Designing a nanobody against a DUF7417 domain-containing protein

A tryptophan sits one residue from the end of our target, a DUF7417 domain-containing protein, on a tail that mixes greasy and acidic side chains. That tail and a neighbouring, largely helical surface make up the binding site.

The target sequence is: MSRMGELVIDMISYESGELDSDDAMDLFATLIKSGMAWTLQGDYGRTARALIDRGLIDEDGDITPLVLEVDWL

The starting nanobody is: EVQVVESGGGLVQPGGSLRLSCAASGFSSSSSIYQIGWYRQAPGNQHERVAIINSRGRTDYPDSVKGRFTISRDNAKNTGYLQMNSLKSEDTAVYYCATLFLSRGLSGFDYWGQGTQVTVSS

The two are predicted to dock like this:
């Protein structure tokens, strides 16, 4: 299985709701690093932007180990 | 509905220890706790991050508690813990647990507990 074939399988699993959140985070890290997050269908781009804005993944596509900014009550 | 409940607070002498617990319940099976954090607020002060731990075990502590406090989590029980050793009067505060949940669609939700009082006094 090629690396592109593994990526497509993960995307299908994500779209069907069968990819757990840790694996979905790894998928989006890969998509952001490759730039594919911004060229795929718009749901991918919106989700990738939300992850970056929330601080879960940085602009370079690296998963942030800790979320330091939280909304205070 | 999601609930986050802290427990384990109380009155302790300087040098003593307490263990706080943070139990989360009422969330859907499609969501998981991504990060647990402990925060504290003393009267007249802004709140302060005390300890955070992510789903993979990575932790962070400010210098004020480093070496004295240890955060841990039990993912099977959806519970976080804060072990506080060598307590000082300046540790007196209300301690809050915050949880960041992450769905399989990667939507994130923050939930806070009501707080538990920790008082360190002679």
């Amino acid at each position: 299985m090629s690396r592109m074939g593994e990526l497509v399988i993960d995307m299908i699993s994500y779209e069907s709701g069968e990819l757990d959140s840790d694996d979905a985070m790894d998928l989006f890290a890969t998509l952001i690093k490759s730039g594919m997050a911004w060229t795929l269908q718009g749901d991918y781009g919106r989700t990738a932007r939300a992850l970056i804005d929330r601080g879960l993944i940085d602009e370079d596509g690296d998963i942030t180990p800790l979320v330091l900014e939280v909304d205070w009550l | 509905e999601v609930q986050v409940v802290e427990s384990g607070g109380g009155l302790v002498q300087p040098g003593g220890s307490l263990r706080l617990s943070c139990a989360a319940s009422g969330f859907s099976s499609s969501s998981s706790i991504y990060q647990i954090g402990w925060y504290r607020q003393a009267p007249g002060n802004q709140h302060e991050r005390v300890a955070i731990i992510n789903s993979r075990g990575r932790t962070d502590y400010p210098d004020s508690v480093k070496g004295r406090f240890t955060i841990s989590r039990d993912n099977a029980k959806n519970t976080g813990y804060l072990q506080m050793n060598s307590l000082k009067s300046e540790d007196t505060a209300v301690y809050y647990c915050a949880t960041l949940f992450l769905s399989r669609g990667l939507s994130g939700f923050d939930y806070w507990g009501q707080g538990t009082q920790v008082t360190v006094s002679s």

Numbering runs sequentially along each chain and follows no antibody scheme. Nothing here is measured: every structure and outcome is a model's prediction. Each variant changes the binder and is compared with the reference, the best design so far.

What does Ser31→Thr/Tyr34→Phe do in CDR1? It is predicted to boost binding and becomes the reference. Thr31 gains contact with the target's Asp20, while ring 34, without its hydroxyl, keeps target Met25 and trades Leu56 for Ile63. A nonpolar ring plausibly suits these greasy neighbours, but the pose also shifts, and neither change can take sole credit.

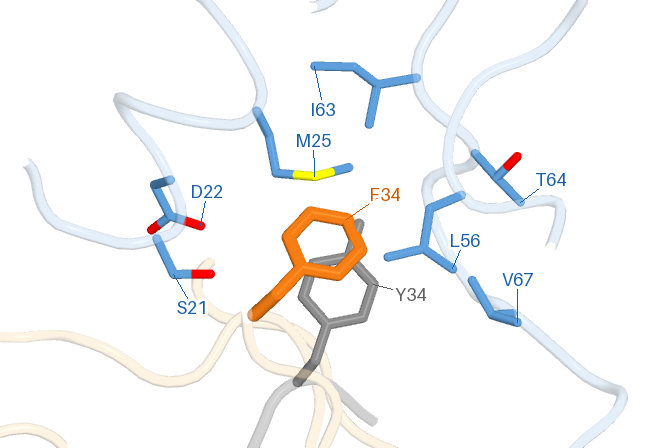
Tyr34→Phe near target Met25, Leu56 and Ile63, with the old side chain gray, the new one orange and target residues blue. Each close-up shows one of several predicted models, with close polar atoms joined by dashes; only those that persist from model to model count as bonds in the text.

How does Ile53→Met/Asn54→Ser fare in CDR2? Predicted affinity falls. Asn54 hydrogen-bonds to the backbone of target Pro65 and rests against Leu66. The shorter serine loses that bond, probably for lack of reach, and both new residues only graze Leu66.

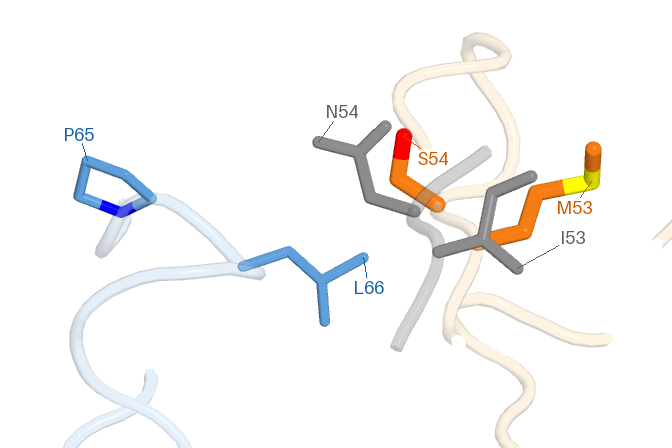
Ile53→Met/Asn54→Ser beside target Pro65 and Leu66.

What happens when Arg58→Gln removes a positive charge from CDR2? Predicted binding is about the same, so the reference stays. Either side chain lies against the target's Leu66, which suggests that this contact needs no charge.

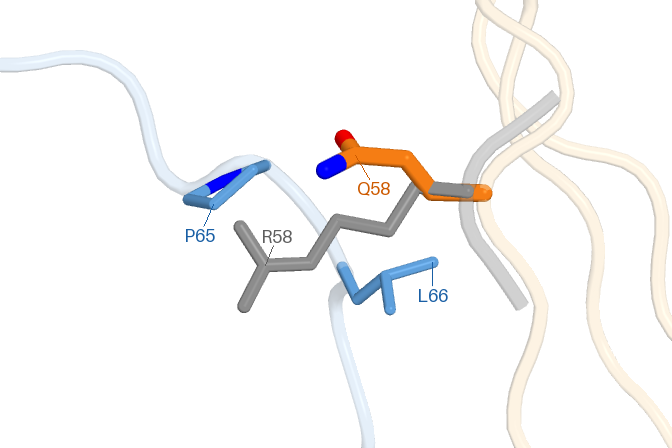
Arg58→Gln beside target Pro65 and Leu66.

And Asp60→Val, further along CDR2? This change is predicted to destabilize the complex severely. Aspartate only brushes target Leu66 and Leu68, and valine brushes Leu66, so the local contacts explain little. Elsewhere, the binder's His47 loses its hydrogen bond to target Trp72, and binder Arg49 and Ile52 lose their packing against the tail.

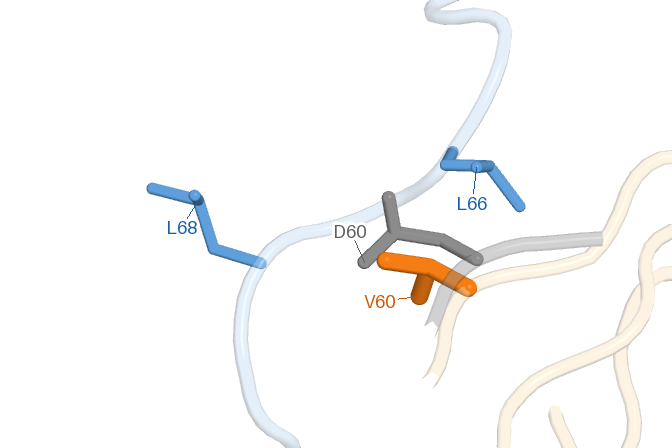
Asp60→Val near target Leu66 and Leu68.

What would you expect from Gln35→Ile/Ser55→Tyr, spanning CDR1 and CDR2? The variant is predicted to bind far worse. In the reference, Gln35 hydrogen-bonds to the backbone of target Val67, and Ser55 to target Asp22. Isoleucine's side chain cannot make such a bond, and tyrosine may be too bulky, but the variant cannot be placed reliably, so its contacts are unknown.

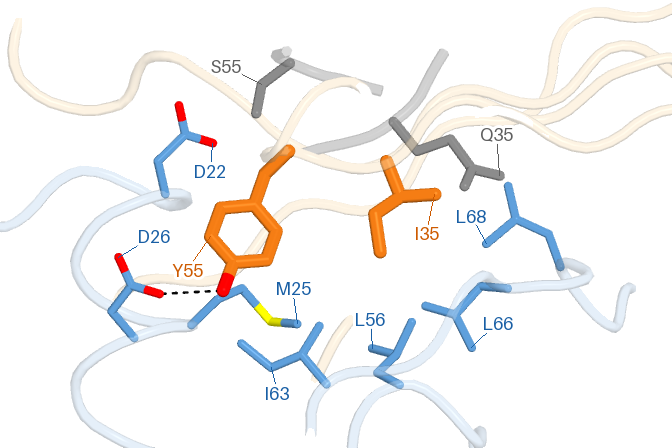
Gln35→Ile/Ser55→Tyr with target Asp22, Met25, Leu66 and Leu68.

Suppose we put a ring into CDR2 with Asn54→Phe? Predicted affinity falls steeply. The bond to target Pro65 disappears, and phenylalanine finds no lasting partner. The pose shifts, and binder Gln35 loses its bond to target Val67. As with serine, the likely lesson is that the exposed backbone favors asparagine's amide.

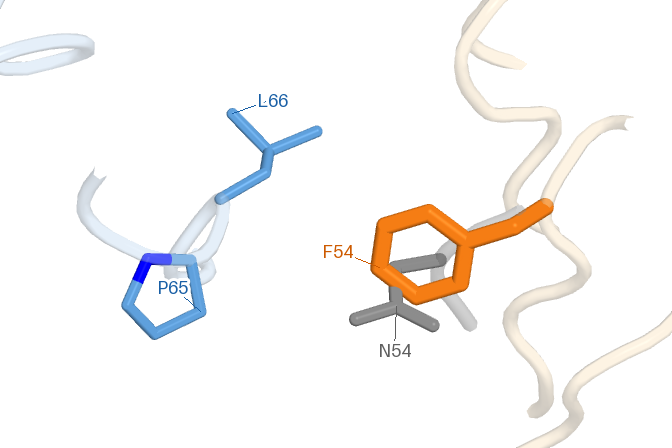
Asn54→Phe beside target Pro65 and Leu66.

Where does Ile33→Pro in CDR1 take us? It is predicted to strengthen binding, and this variant is the new reference. Isoleucine has no steady contact and proline only skims target Ser21, but the binder's neighbouring Ser32 gains hydrogen bonds to target Asp20 and Ser21. Proline restricts the backbone and may hold the loop in a suitable shape, although some other contacts are lost.

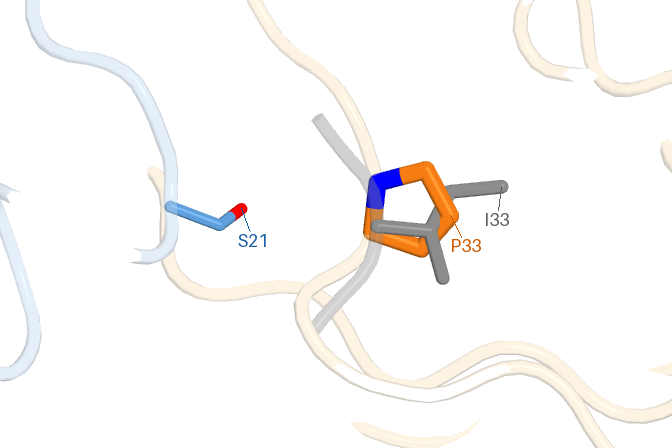
Ile33→Pro near target Ser21.

What comes of Ile52→Leu/Asp110→Glu, in CDR2 and CDR3? Predicted affinity holds level, and neither change is kept. Leu52 adds target Leu68 to its contact with Leu66. Glu110 retains the salt bridge to target Arg54 and reaches Val70, but stays near the like charge of Asp71. The chemistry is largely preserved.

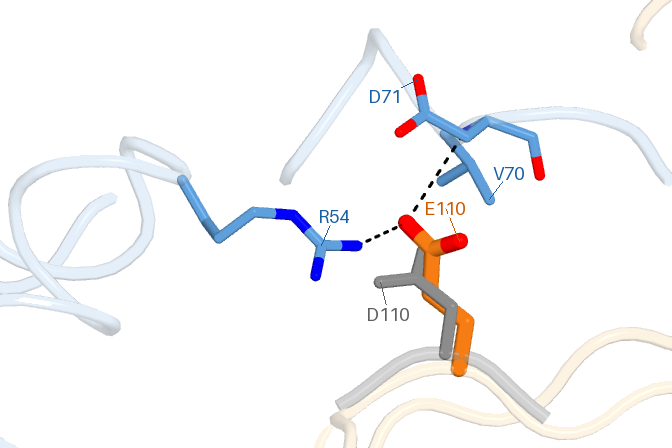
Asp110→Glu among target Arg54, Val70 and Asp71.

How about Asp60→Glu/Asp110→Ser, in the same two loops? The variant is predicted to bind about as well as the reference, which stands. Serine gives up the salt bridge to target Arg54 and a bond to Asp71's backbone, but also escapes Asp71's charge. Glu60 meanwhile settles against target Leu68, so gains and losses may cancel.

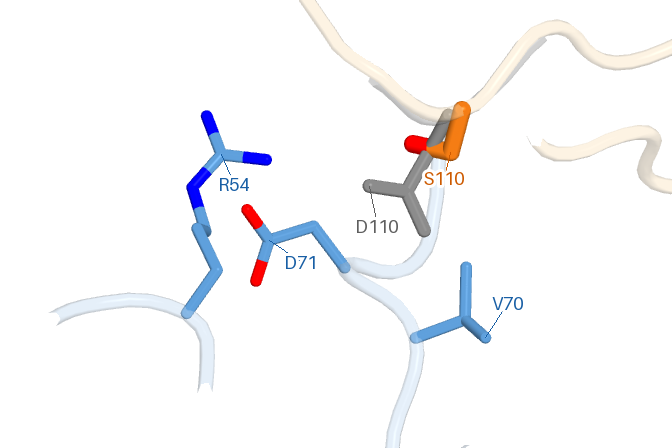
Asp110→Ser among target Arg54, Val70 and Asp71.

What does Leu102→Trp/Ser103→Thr do in CDR3? The pair is predicted to diminish binding. Leu102 nestles among target Ala24, Met25 and Leu51, with its backbone bonded to Ser21. Tryptophan reaches target Tyr14, Phe28 and Thr47 but loses Met25 and that bond, while residue 103 remains peripheral. Binder Ser32 also lets go of target Asp20, so the added bulk may displace nearby polar contacts.

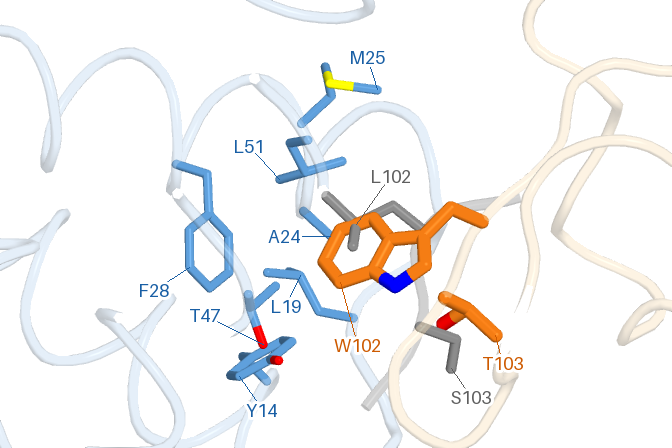
Leu102→Trp/Ser103→Thr with target Tyr14, Ala24, Met25, Phe28 and Leu51.

Back in CDR1, what follows from Pro33→Ile/Gln35→Asn? This is predicted to weaken binding greatly. The shorter Asn35 still bonds to the backbone of target Val67 but no longer packs against that residue. Ile33 makes no steady contact, and binder Ser32 loses its bonds to target Asp20. Both changes may contribute.

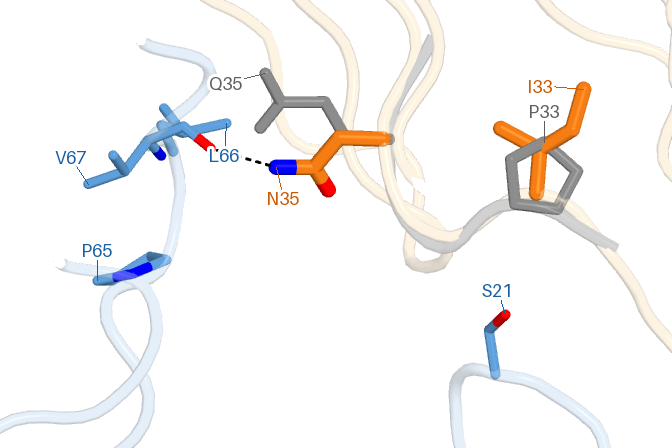
Pro33→Ile/Gln35→Asn with target Ser21 and Val67.

How does the complex respond to Asp60→Tyr/Phe101→Ile, in CDR2 and CDR3? Its predicted stability hardly moves, and the reference is unchanged. Tyr60 leans on target Leu68, while either residue at 101 only brushes target Ser21. Extra contact need not bring a gain.

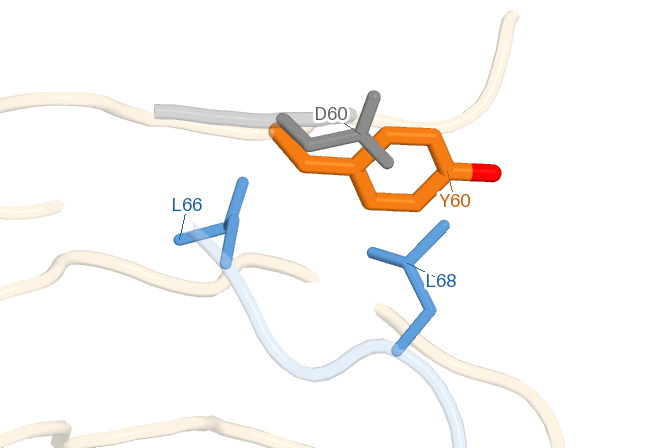
Asp60→Tyr near target Leu66 and Leu68.

What does Arg58→Gln do on the present reference, which carries Pro33? Predicted affinity rises, and the change is carried forward. Residue 58 still lies against target Leu66, so its own contact does not explain the gain. Elsewhere, binder Tyr39 and Ile52 engage target Leu68, and binder Ala98 meets target Val70. A change that is neutral in one background can help in another.

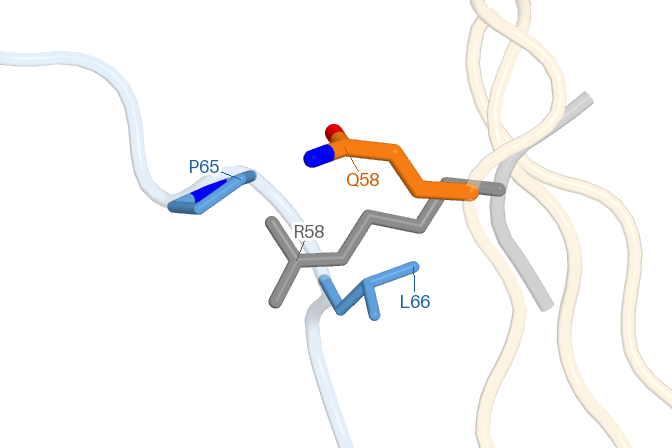
Arg58→Gln next to target Pro65 and Leu66.

What if CDR3 takes Phe109→Val? The variant is predicted to bind much worse. Phenylalanine spreads across the target's Ala50, Leu51, Arg54 and Leu56, whereas valine scarcely reaches Arg54. The smaller side chain probably leaves this mostly hydrophobic patch uncovered.

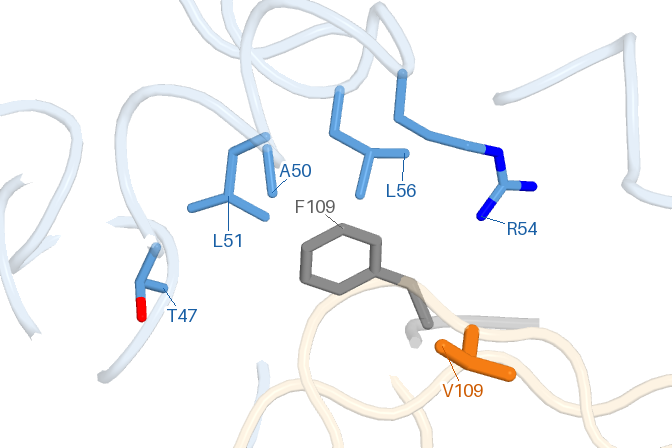
Phe109→Val facing target Ala50, Leu51, Arg54 and Leu56.

And Arg104→Val, in the same loop? Predicted binding is essentially unchanged, so the reference keeps arginine. Valine preserves the packing against target Tyr14 and Glu15 but drops the salt bridge to Asp43. That bridge appears to add little, perhaps because water competes for both charges.

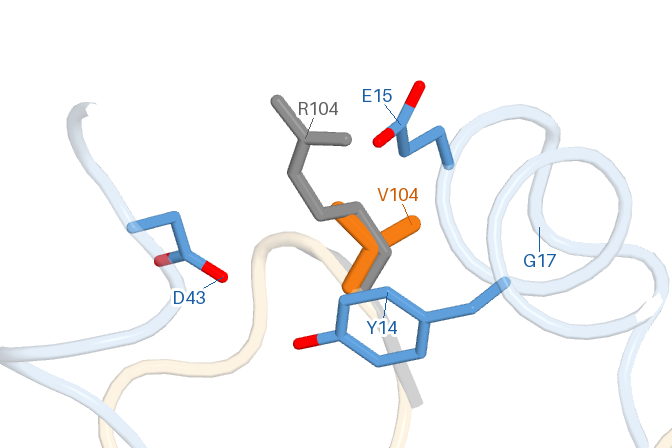
Arg104→Val with target Tyr14, Glu15 and Asp43.

What happens when Phe34→Tyr returns the hydroxyl to CDR1? It is predicted to destabilize the complex. Tyrosine gains hydrogen bonds to the backbone of target Thr64 and Pro65, and keeps Met25, but exchanges Ser21 and Leu56 for Ile63. This isolated change favors phenylalanine, possibly because the new bonds do not repay the cost of burying a polar group.

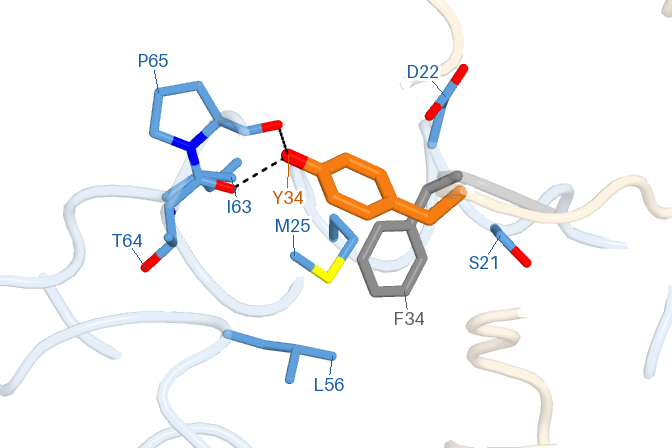
Phe34→Tyr among target Met25, Leu56, Thr64 and Pro65.

How does Ser103→Pro play out in CDR3? Predicted affinity falls sharply. Serine only grazes target Tyr14 and Gly17, and proline has no steady partner, so direct contacts cannot account for the drop. Proline may distort the loop beside binder Leu102. Farther off, binder Tyr39 and Ile52 lose contacts with target Leu68.

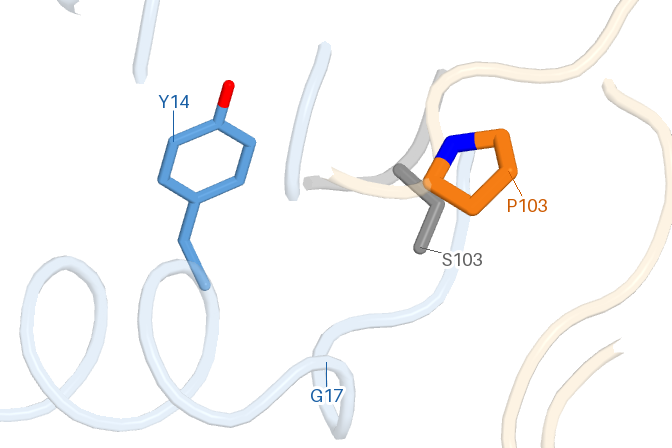
Ser103→Pro near target Tyr14 and Gly17.

What about Arg104→Pro, one position along? It is predicted to weaken binding. Proline keeps target Tyr14 and Glu15, adds Gly17 and loses the bridge to Asp43. Since valine loses that bridge without penalty, backbone restriction is the likelier cause.

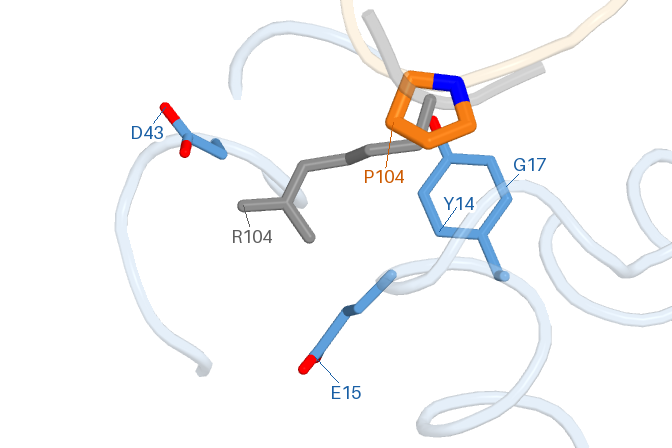
Arg104→Pro with target Tyr14, Glu15, Gly17 and Asp43.

The best design overall carries Ser31→Thr/Ile33→Pro/Tyr34→Phe/Arg58→Gln. It is predicted to bind far better than the start, with a confidently modelled interface.

Its sequence is: EVQVVESGGGLVQPGGSLRLSCAASGFSSSTSPFQIGWYRQAPGNQHERVAIINSRGQTDYPDSVKGRFTISRDNAKNTGYLQMNSLKSEDTAVYYCATLFLSRGLSGFDYWGQGTQVTVSS

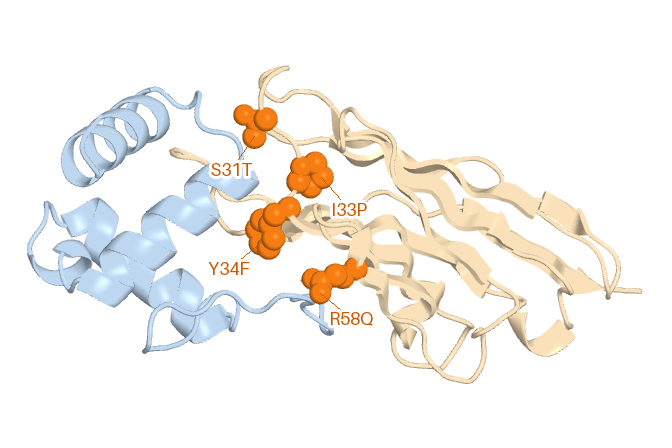
The whole final complex, with the target pale blue, the binder pale orange and side chains that differ from the start as orange spheres.

So what does this target want from a binder? On the helical surface, the predictions favor nonpolar side chains of fitting size: the binder's Phe34, Leu102 and Phe109. Along the tail, they favor the binder's amides Gln35 and Asn54, which bond to exposed target backbone, and Gln58 once Pro33 is present. Binder Pro33 itself seems to help Ser32 bond to target Asp20 and Ser21. The binder's framework residues Tyr39, His47, Tyr96 and Trp112 surround target Trp72, though no variant tests them.

The salt bridges from binder positions 104 and 110 look dispensable, with less certainty at 110, which is only changed alongside other positions. In the binder, the predictions argue against shrinking Phe109, replacing Asn54, restoring the hydroxyl at 34, placing valine at 60, or putting proline at 103 or 104.